Interviewer: A histidine sits on a strand in the middle of this site, with charged and polar residues around it. The target is an ArsR-family regulatory protein from Bacillota, or possibly one domain of it: MANRGEDDMNLLPALKALADENRLKIIVLLRRENYCVNALAHRLELSEAAISQHLKVLREADLVVGEKISYWVHYHVKEQNLKKIGLMLENLEDHIDVPPECQEDHERDCCN

The starting binder is a nanobody, numbered sequentially along its chain: EVQLVESGGGLVQAGGSLRLSCVASGIIDDLYVMAWYRQPPGNERDWVATIRRYGTYYADSVKGRFTVSRDNAKNTLYLQMNSLEPEDTATYYCWDADNEIWGQGTLVTVSS

Modelled complex:
């Protein structure tokens, strides 16, 4: 299944990818300016290997994309997907299945 | 599907100007990060300019001569190229980060 051109994205993998303080900082920085791995590493005081691993997690969740500039890859946030995550969170019942409603004829309400 | 179509290329004398357009068509959300690249004859594709939500960025070789802009109502990215030099001769490509797609390219030839 190709990620490009899909009508929706998987909410849970995206949320798991965002659930890290450093990955949230990377998202904020990438929304502000062009960064490559070494610039992010300097700004966040992390190793380039750690930044590369964080970017891999974000890339696999379809939250960032690389732009090749000569010998470097600069990363950008996929803004449409961030917007979509926000909308999905506002409408969780459309994206998360739950067990069916309680049957009216049982003697206890659902909270019991 | 989303497609990018560049236009506006052609033959121009050194010192002249051209304006390139890149029209995004298909079912698309808002466009956020887009870029221009160019591929000189016999060389690799090089970055030219990027437009982001909060700013524009240029390769040193074009800074002050080229201006990237966007008309969101028309889903169109522009590249205004002034003071053209023979080394600006290349096929110019439009790129969209969110959809990870390239246009077909438009040829610019600058004669001395």

How does it sit?

Designer: Its CDR3 and framework cover the target's strands around that histidine, His76. CDR2 meets the target's Leu30 to Asn34, where a helix runs into a loop, and CDR1 reaches the helix carrying Gln80. All the structures and changes in binding here are computed, and none is measured.

Interviewer: The first trial is R52K, in CDR2. What happens?

Designer: The modelled interaction gets stronger. Arg52 hydrogen-bonds to the target's Asn34, His76 and Leu30 backbone. Lysine keeps those bonds and adds the backbones of Glu33 and Tyr75. Its compact charged tip probably fits among backbone carbonyls better than arginine's broad, flat one. This design becomes the parent, the best so far, on which further swaps are made.

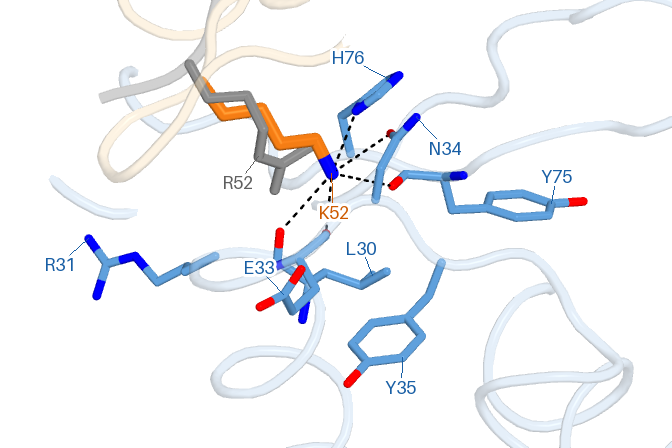
R52K, with the old side chain in gray, the new one in orange and target residues, including Leu30, Glu33, Asn34, Tyr75 and His76, in blue. The close-ups each come from a single predicted structure, whose polar contacts are dashed; the text follows the consensus of the predictions, so the two can differ.

Interviewer: What about A35Q, in CDR1?

Designer: That swap is expected to hurt. Ala35 only grazes the target's Glu67, while glutamine reaches His76 with a hydrogen bond. But the binder's Tyr37 and Thr50 lose their bonds to Glu67, and Tyr37 also lets go of the Lys68 backbone. The longer side chain seems to crowd its neighbors, so alanine stays.

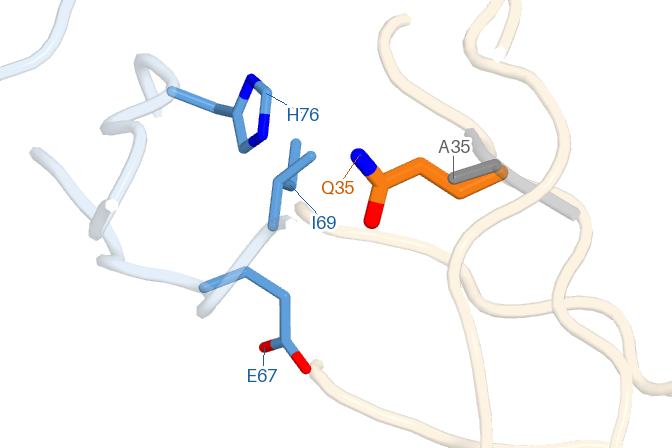
A35Q beside the target's Glu67, Ile69 and His76.

Interviewer: And W95M, in CDR3?

Designer: It is predicted to bind more weakly. Tryptophan lies across the target's Val65, Glu67 and His76, whereas methionine just brushes His76. Some packing appears elsewhere, but the hydrogen bonds from Tyr37 and Thr50 to Glu67 disappear again. A flexible chain apparently cannot replace the broad ring on these strands, and Trp95 is kept.

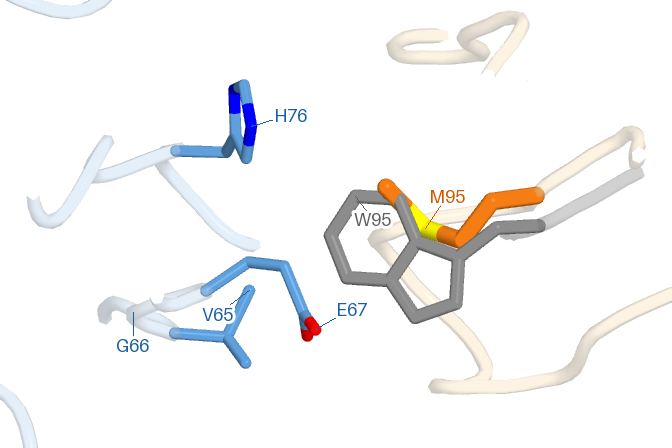
W95M against the target's Val65, Glu67 and His76.

Interviewer: What does D29E do in CDR1?

Designer: Predicted affinity is essentially unchanged. Both acids rest against the target's Gln80, but glutamate lacks aspartate's salt bridge to Lys83. That suggests the bridge contributes little. The parent keeps Asp29.

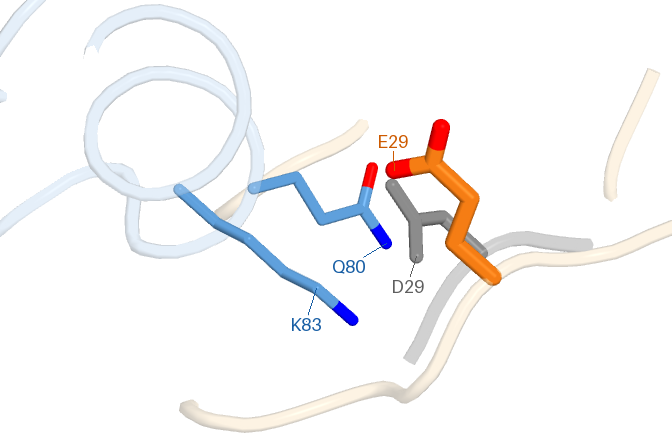
D29E near the target's Gln80 and Lys83.

Interviewer: How does D30R in CDR1 fare together with Y57Q in CDR2?

Designer: The pair is expected to help. Arg30 keeps the backbone hydrogen bond to the target's Gln80, although it puts a positive charge near Lys83, where aspartate had a salt bridge. Gln57 lies against Glu33 and Asn34 as tyrosine did, but bonds to the backbone of Asn34 instead of Arg32. The binder's Lys52 and Tyr37 gain packing, while Tyr37 and Thr50 give up hydrogen bonds on the strand. This trial cannot divide the credit, and both swaps enter the parent.

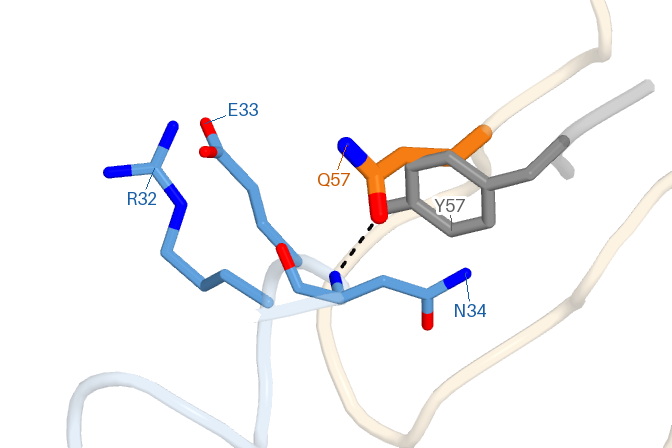
Y57Q beside the target's Arg32, Glu33 and Asn34.

Interviewer: What comes of G55S, also in CDR2?

Designer: Predicted affinity decreases. Glycine hardly meets the target, and serine gains a hydrogen bond to its Arg32 backbone. However, the binder's Tyr54 loses its backbone-to-backbone bond with Arg31, and Lys52 comes away from that residue too. The turn may need glycine's freedom to bend, so Gly55 remains.

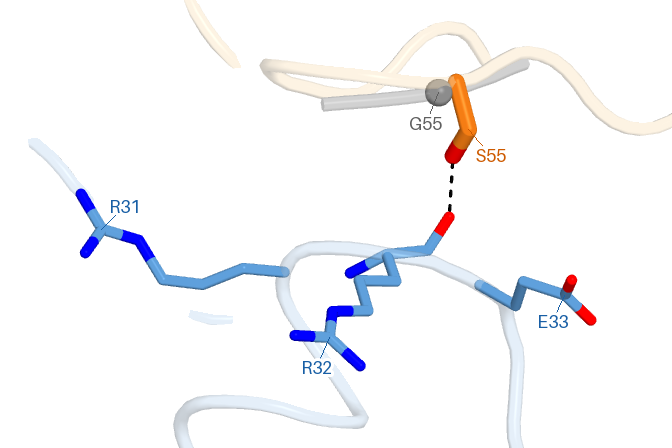
G55S next to the target's Arg31, Arg32 and Glu33.

Interviewer: And Y32H, in CDR1?

Designer: It is a poorer predicted binder. Either ring sits against the target's Glu79 and Gln80, so the contacts don't explain the difference. Tyrosine stays.

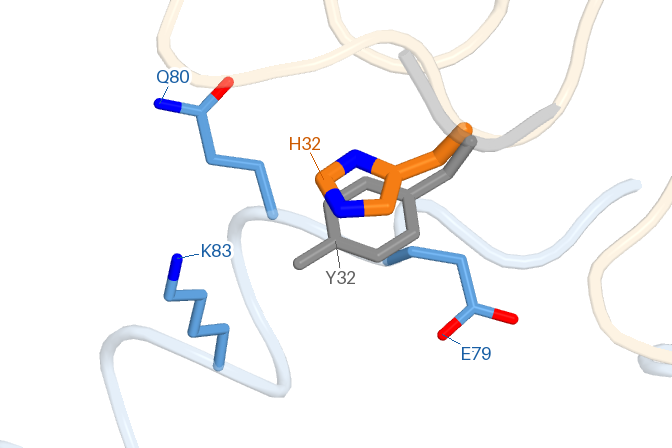
Y32H with the target's Glu79, Gln80 and Lys83.

Interviewer: What about its neighbor, with V33S?

Designer: That design is predicted to bind more tightly. Valine presses on the target's His76, while serine only skims His76 and Val77. The gains lie elsewhere: the binder's Thr50 now rests on Asn34 and hydrogen-bonds to it, and Gln57 bonds to that side chain too. Less bulk may let CDR2 settle closer. Ser33 joins the parent.

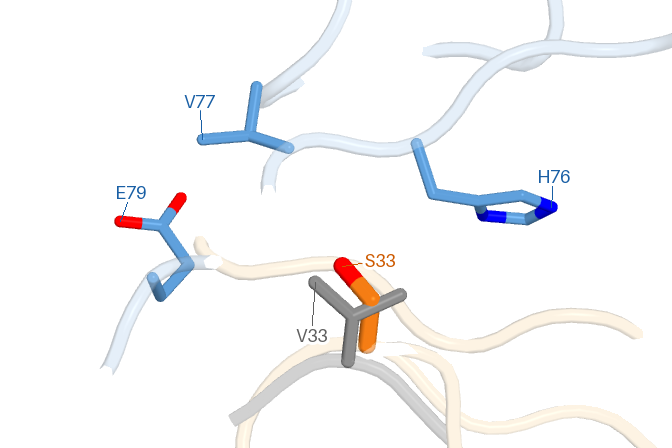
V33S facing the target's His76, Val77 and Glu79.

Interviewer: What happens with Y32N in CDR1 plus D98T in CDR3?

Designer: The modelled interaction gets much weaker. Asn32 still meets the target's Glu79 but no longer Gln80. Thr98 keeps aspartate's bonds to the Glu79 and Gln80 backbone, yet loses its own backbone bond to Lys78. The binder's Arg30 also releases Gln80. New contacts nearby evidently don't compensate, though neither swap can be blamed alone. Both are dropped.

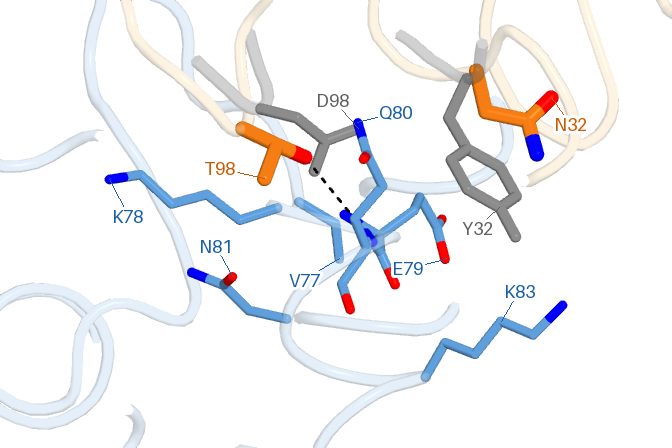
D98T and Y32N around the target's Lys78, Glu79 and Gln80.

Interviewer: How about Y54F in CDR2 with A97P in CDR3?

Designer: Together they are expected to hurt. Phenylalanine preserves tyrosine's contacts with the target's Arg31 and adds Arg32, while proline touches His76 as alanine did. What goes is the backbone bond from the binder's Arg30 to Gln80. Proline might constrain CDR3, but the effects can't be separated. The parent stands.

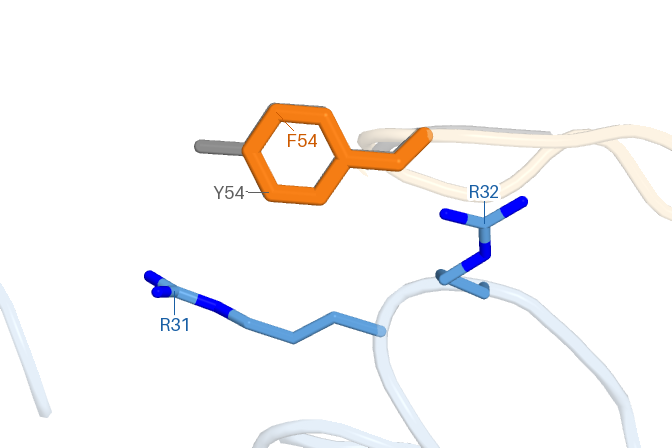
Y54F alongside the target's Arg31 and Arg32.

Interviewer: And Y54D on its own?

Designer: Predicted binding stays about level. The backbone bond to the target's Arg31 survives, and the side chain's packing shifts from Arg31 to Arg32. The binder's Lys52 gains a bond to His76, while Arg53 loses a salt bridge to Glu79. These may cancel out. The ring seems dispensable, but with no clear gain Tyr54 is retained.

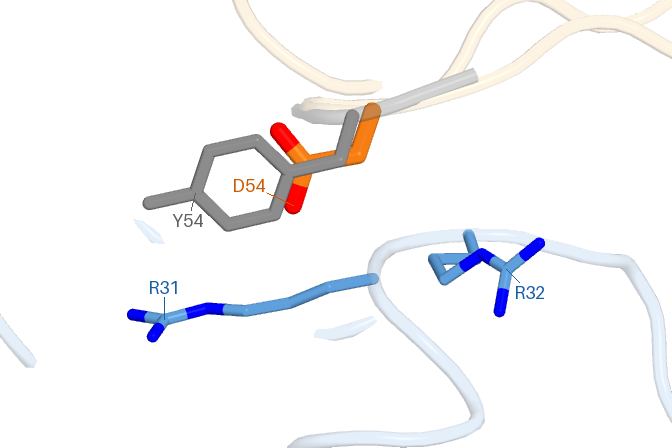
Y54D near the target's Arg31 and Arg32.

Interviewer: What does A97M do in CDR3?

Designer: Predicted affinity decreases sharply. Methionine contacts the target's His76 just as alanine does, and Lys52 gains a bond there, but Arg30 loses its bond to Gln80. That hardly explains so large a drop. There may simply be too little room for a long side chain, and Ala97 stays.

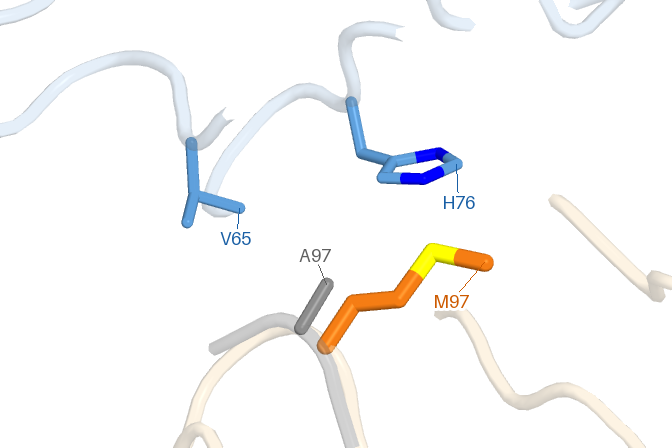
A97M by the target's Val65 and His76.

Interviewer: And Y54G, back in CDR2?

Designer: It is predicted to bind more weakly. Glycine keeps the backbone bond to the target's Arg31 but has no side chain to lay against it. The binder's Arg53 loses its own backbone bond to Arg31, Lys52 leaves Arg32, and Arg30 releases Gln80. Since aspartate is tolerated, the position probably needs some side chain to supply contact or steady the loop. The swap is discarded.

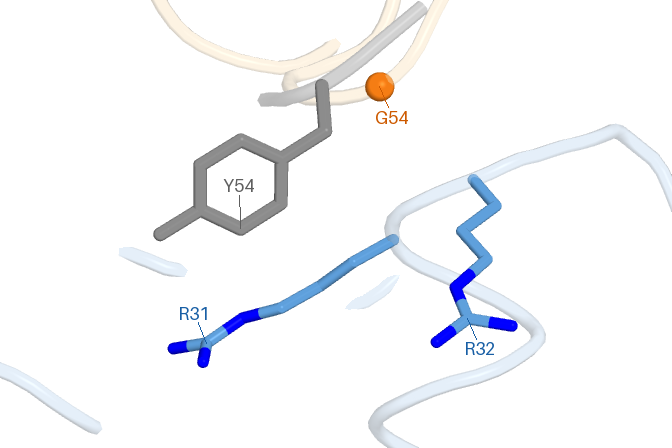
Y54G with the target's Arg31 and Arg32.

Interviewer: How does T50M in CDR2 do with D98I in CDR3?

Designer: That is a far poorer predicted binder. In the parent, Thr50 bonds to the target's Asn34, and Asp98 to the stretch from Lys78 to Gln80. The variant has no reliably modelled placement, so its contacts can't be described. Both swaps replace hydrogen-bonding side chains with greasy ones, a plausible cost, but their shares are unknown. Neither is kept.

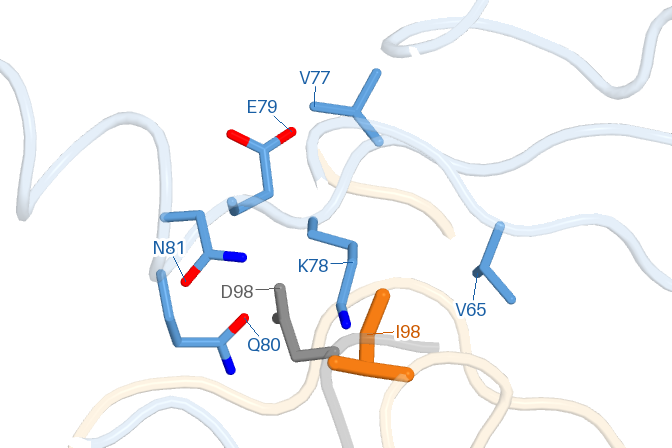
D98I with the target's Lys78, Glu79, Gln80 and Asn81.

Interviewer: What if Q57Y restores the original CDR2 tyrosine?

Designer: The modelled interaction gets weaker. Tyrosine regains the target's Arg32 backbone but forfeits glutamine's bonds to Asn34. The binder's Thr50 loses Asn34 too, and Lys52 leaves Arg32. This isolates position 57: in the current parent, the slimmer amide seems to suit Asn34 better. Gln57 stays.

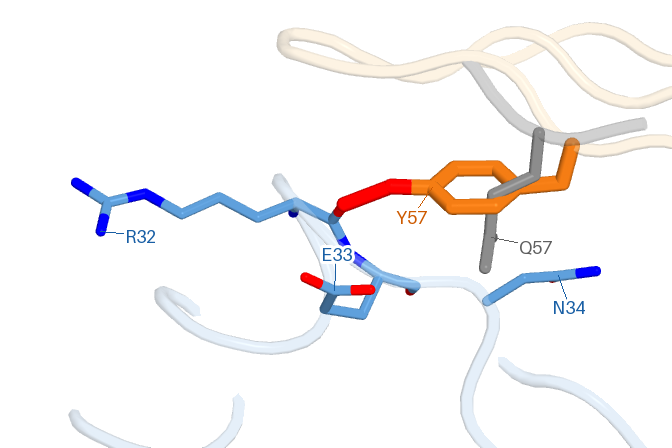
Q57Y beside the target's Arg32, Glu33 and Asn34.

Interviewer: What about D98N alone, in CDR3?

Designer: It is expected to hurt. Asparagine keeps the bonds to the target's Glu79 and Gln80 backbone and adds Asn81, but the backbone bond to Lys78 goes, and the binder's Tyr32 slips off Gln80. A helix begins here, and its exposed backbone NH groups generally welcome a negative charge. That may be why the parent's aspartate does better despite asparagine's extra bonds.

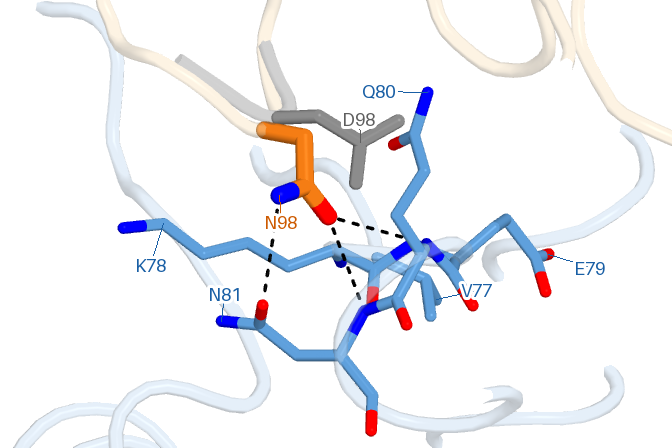
D98N among the target's Lys78, Glu79, Gln80 and Asn81.

Interviewer: And Y32E with S33M, both in CDR1?

Designer: The pair is predicted to bind far more weakly. Glu32 loses tyrosine's contact with the target's Gln80 and sets an acid beside Glu79. Met33 leans on His76, which serine scarcely reaches. Meanwhile the binder's Tyr37 loses its bond to Glu67, and Lys52 loses Arg32 and the Tyr75 backbone. Repulsion and crowding could both contribute, and neither swap is carried forward.

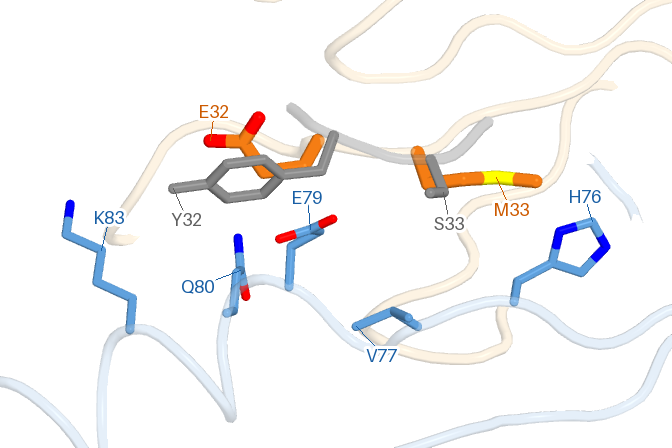
Y32E and S33M facing the target's His76, Glu79 and Gln80.

Interviewer: Which design comes out best overall?

Designer: The one carrying D30R, V33S, R52K and Y57Q. It is a far better predicted binder than the start, with a confidently modelled interface. Its sequence is: EVQLVESGGGLVQAGGSLRLSCVASGIIDRLYSMAWYRQPPGNERDWVATIKRYGTQYADSVKGRFTVSRDNAKNTLYLQMNSLEPEDTATYYCWDADNEIWGQGTLVTVSS

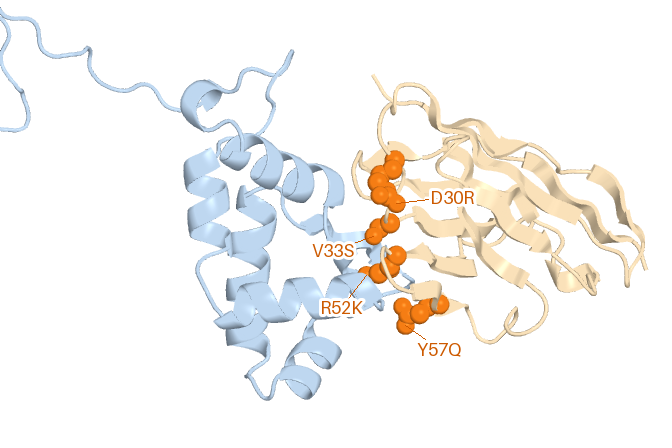
The whole final complex, with the target in pale blue, the binder in pale orange and side chains that differ from the start as orange spheres.

Interviewer: So what does this target want from a binder?

Designer: At the target's Leu30 to Asn34, the predictions favor a close-fitting, polar CDR2: Lys52 reaching backbone carbonyls, Thr50 and Gln57 bonding to Asn34, a side chain at 54 and glycine at 55. Over the target's Val65, Glu67 and His76 they favor Trp95's broad ring, with Tyr37 bonded to Glu67 and small residues at binder positions 33, 35 and 97. At the start of the target's Gln80 helix, they favor Asp98's negative charge, Tyr32's ring and the backbone bond from position 30, while salt bridges to Lys83 look optional.

They disfavor added bulk near His76, removing the charge at 98, and new hydrogen bonds that come at the expense of those the neighboring residues already make.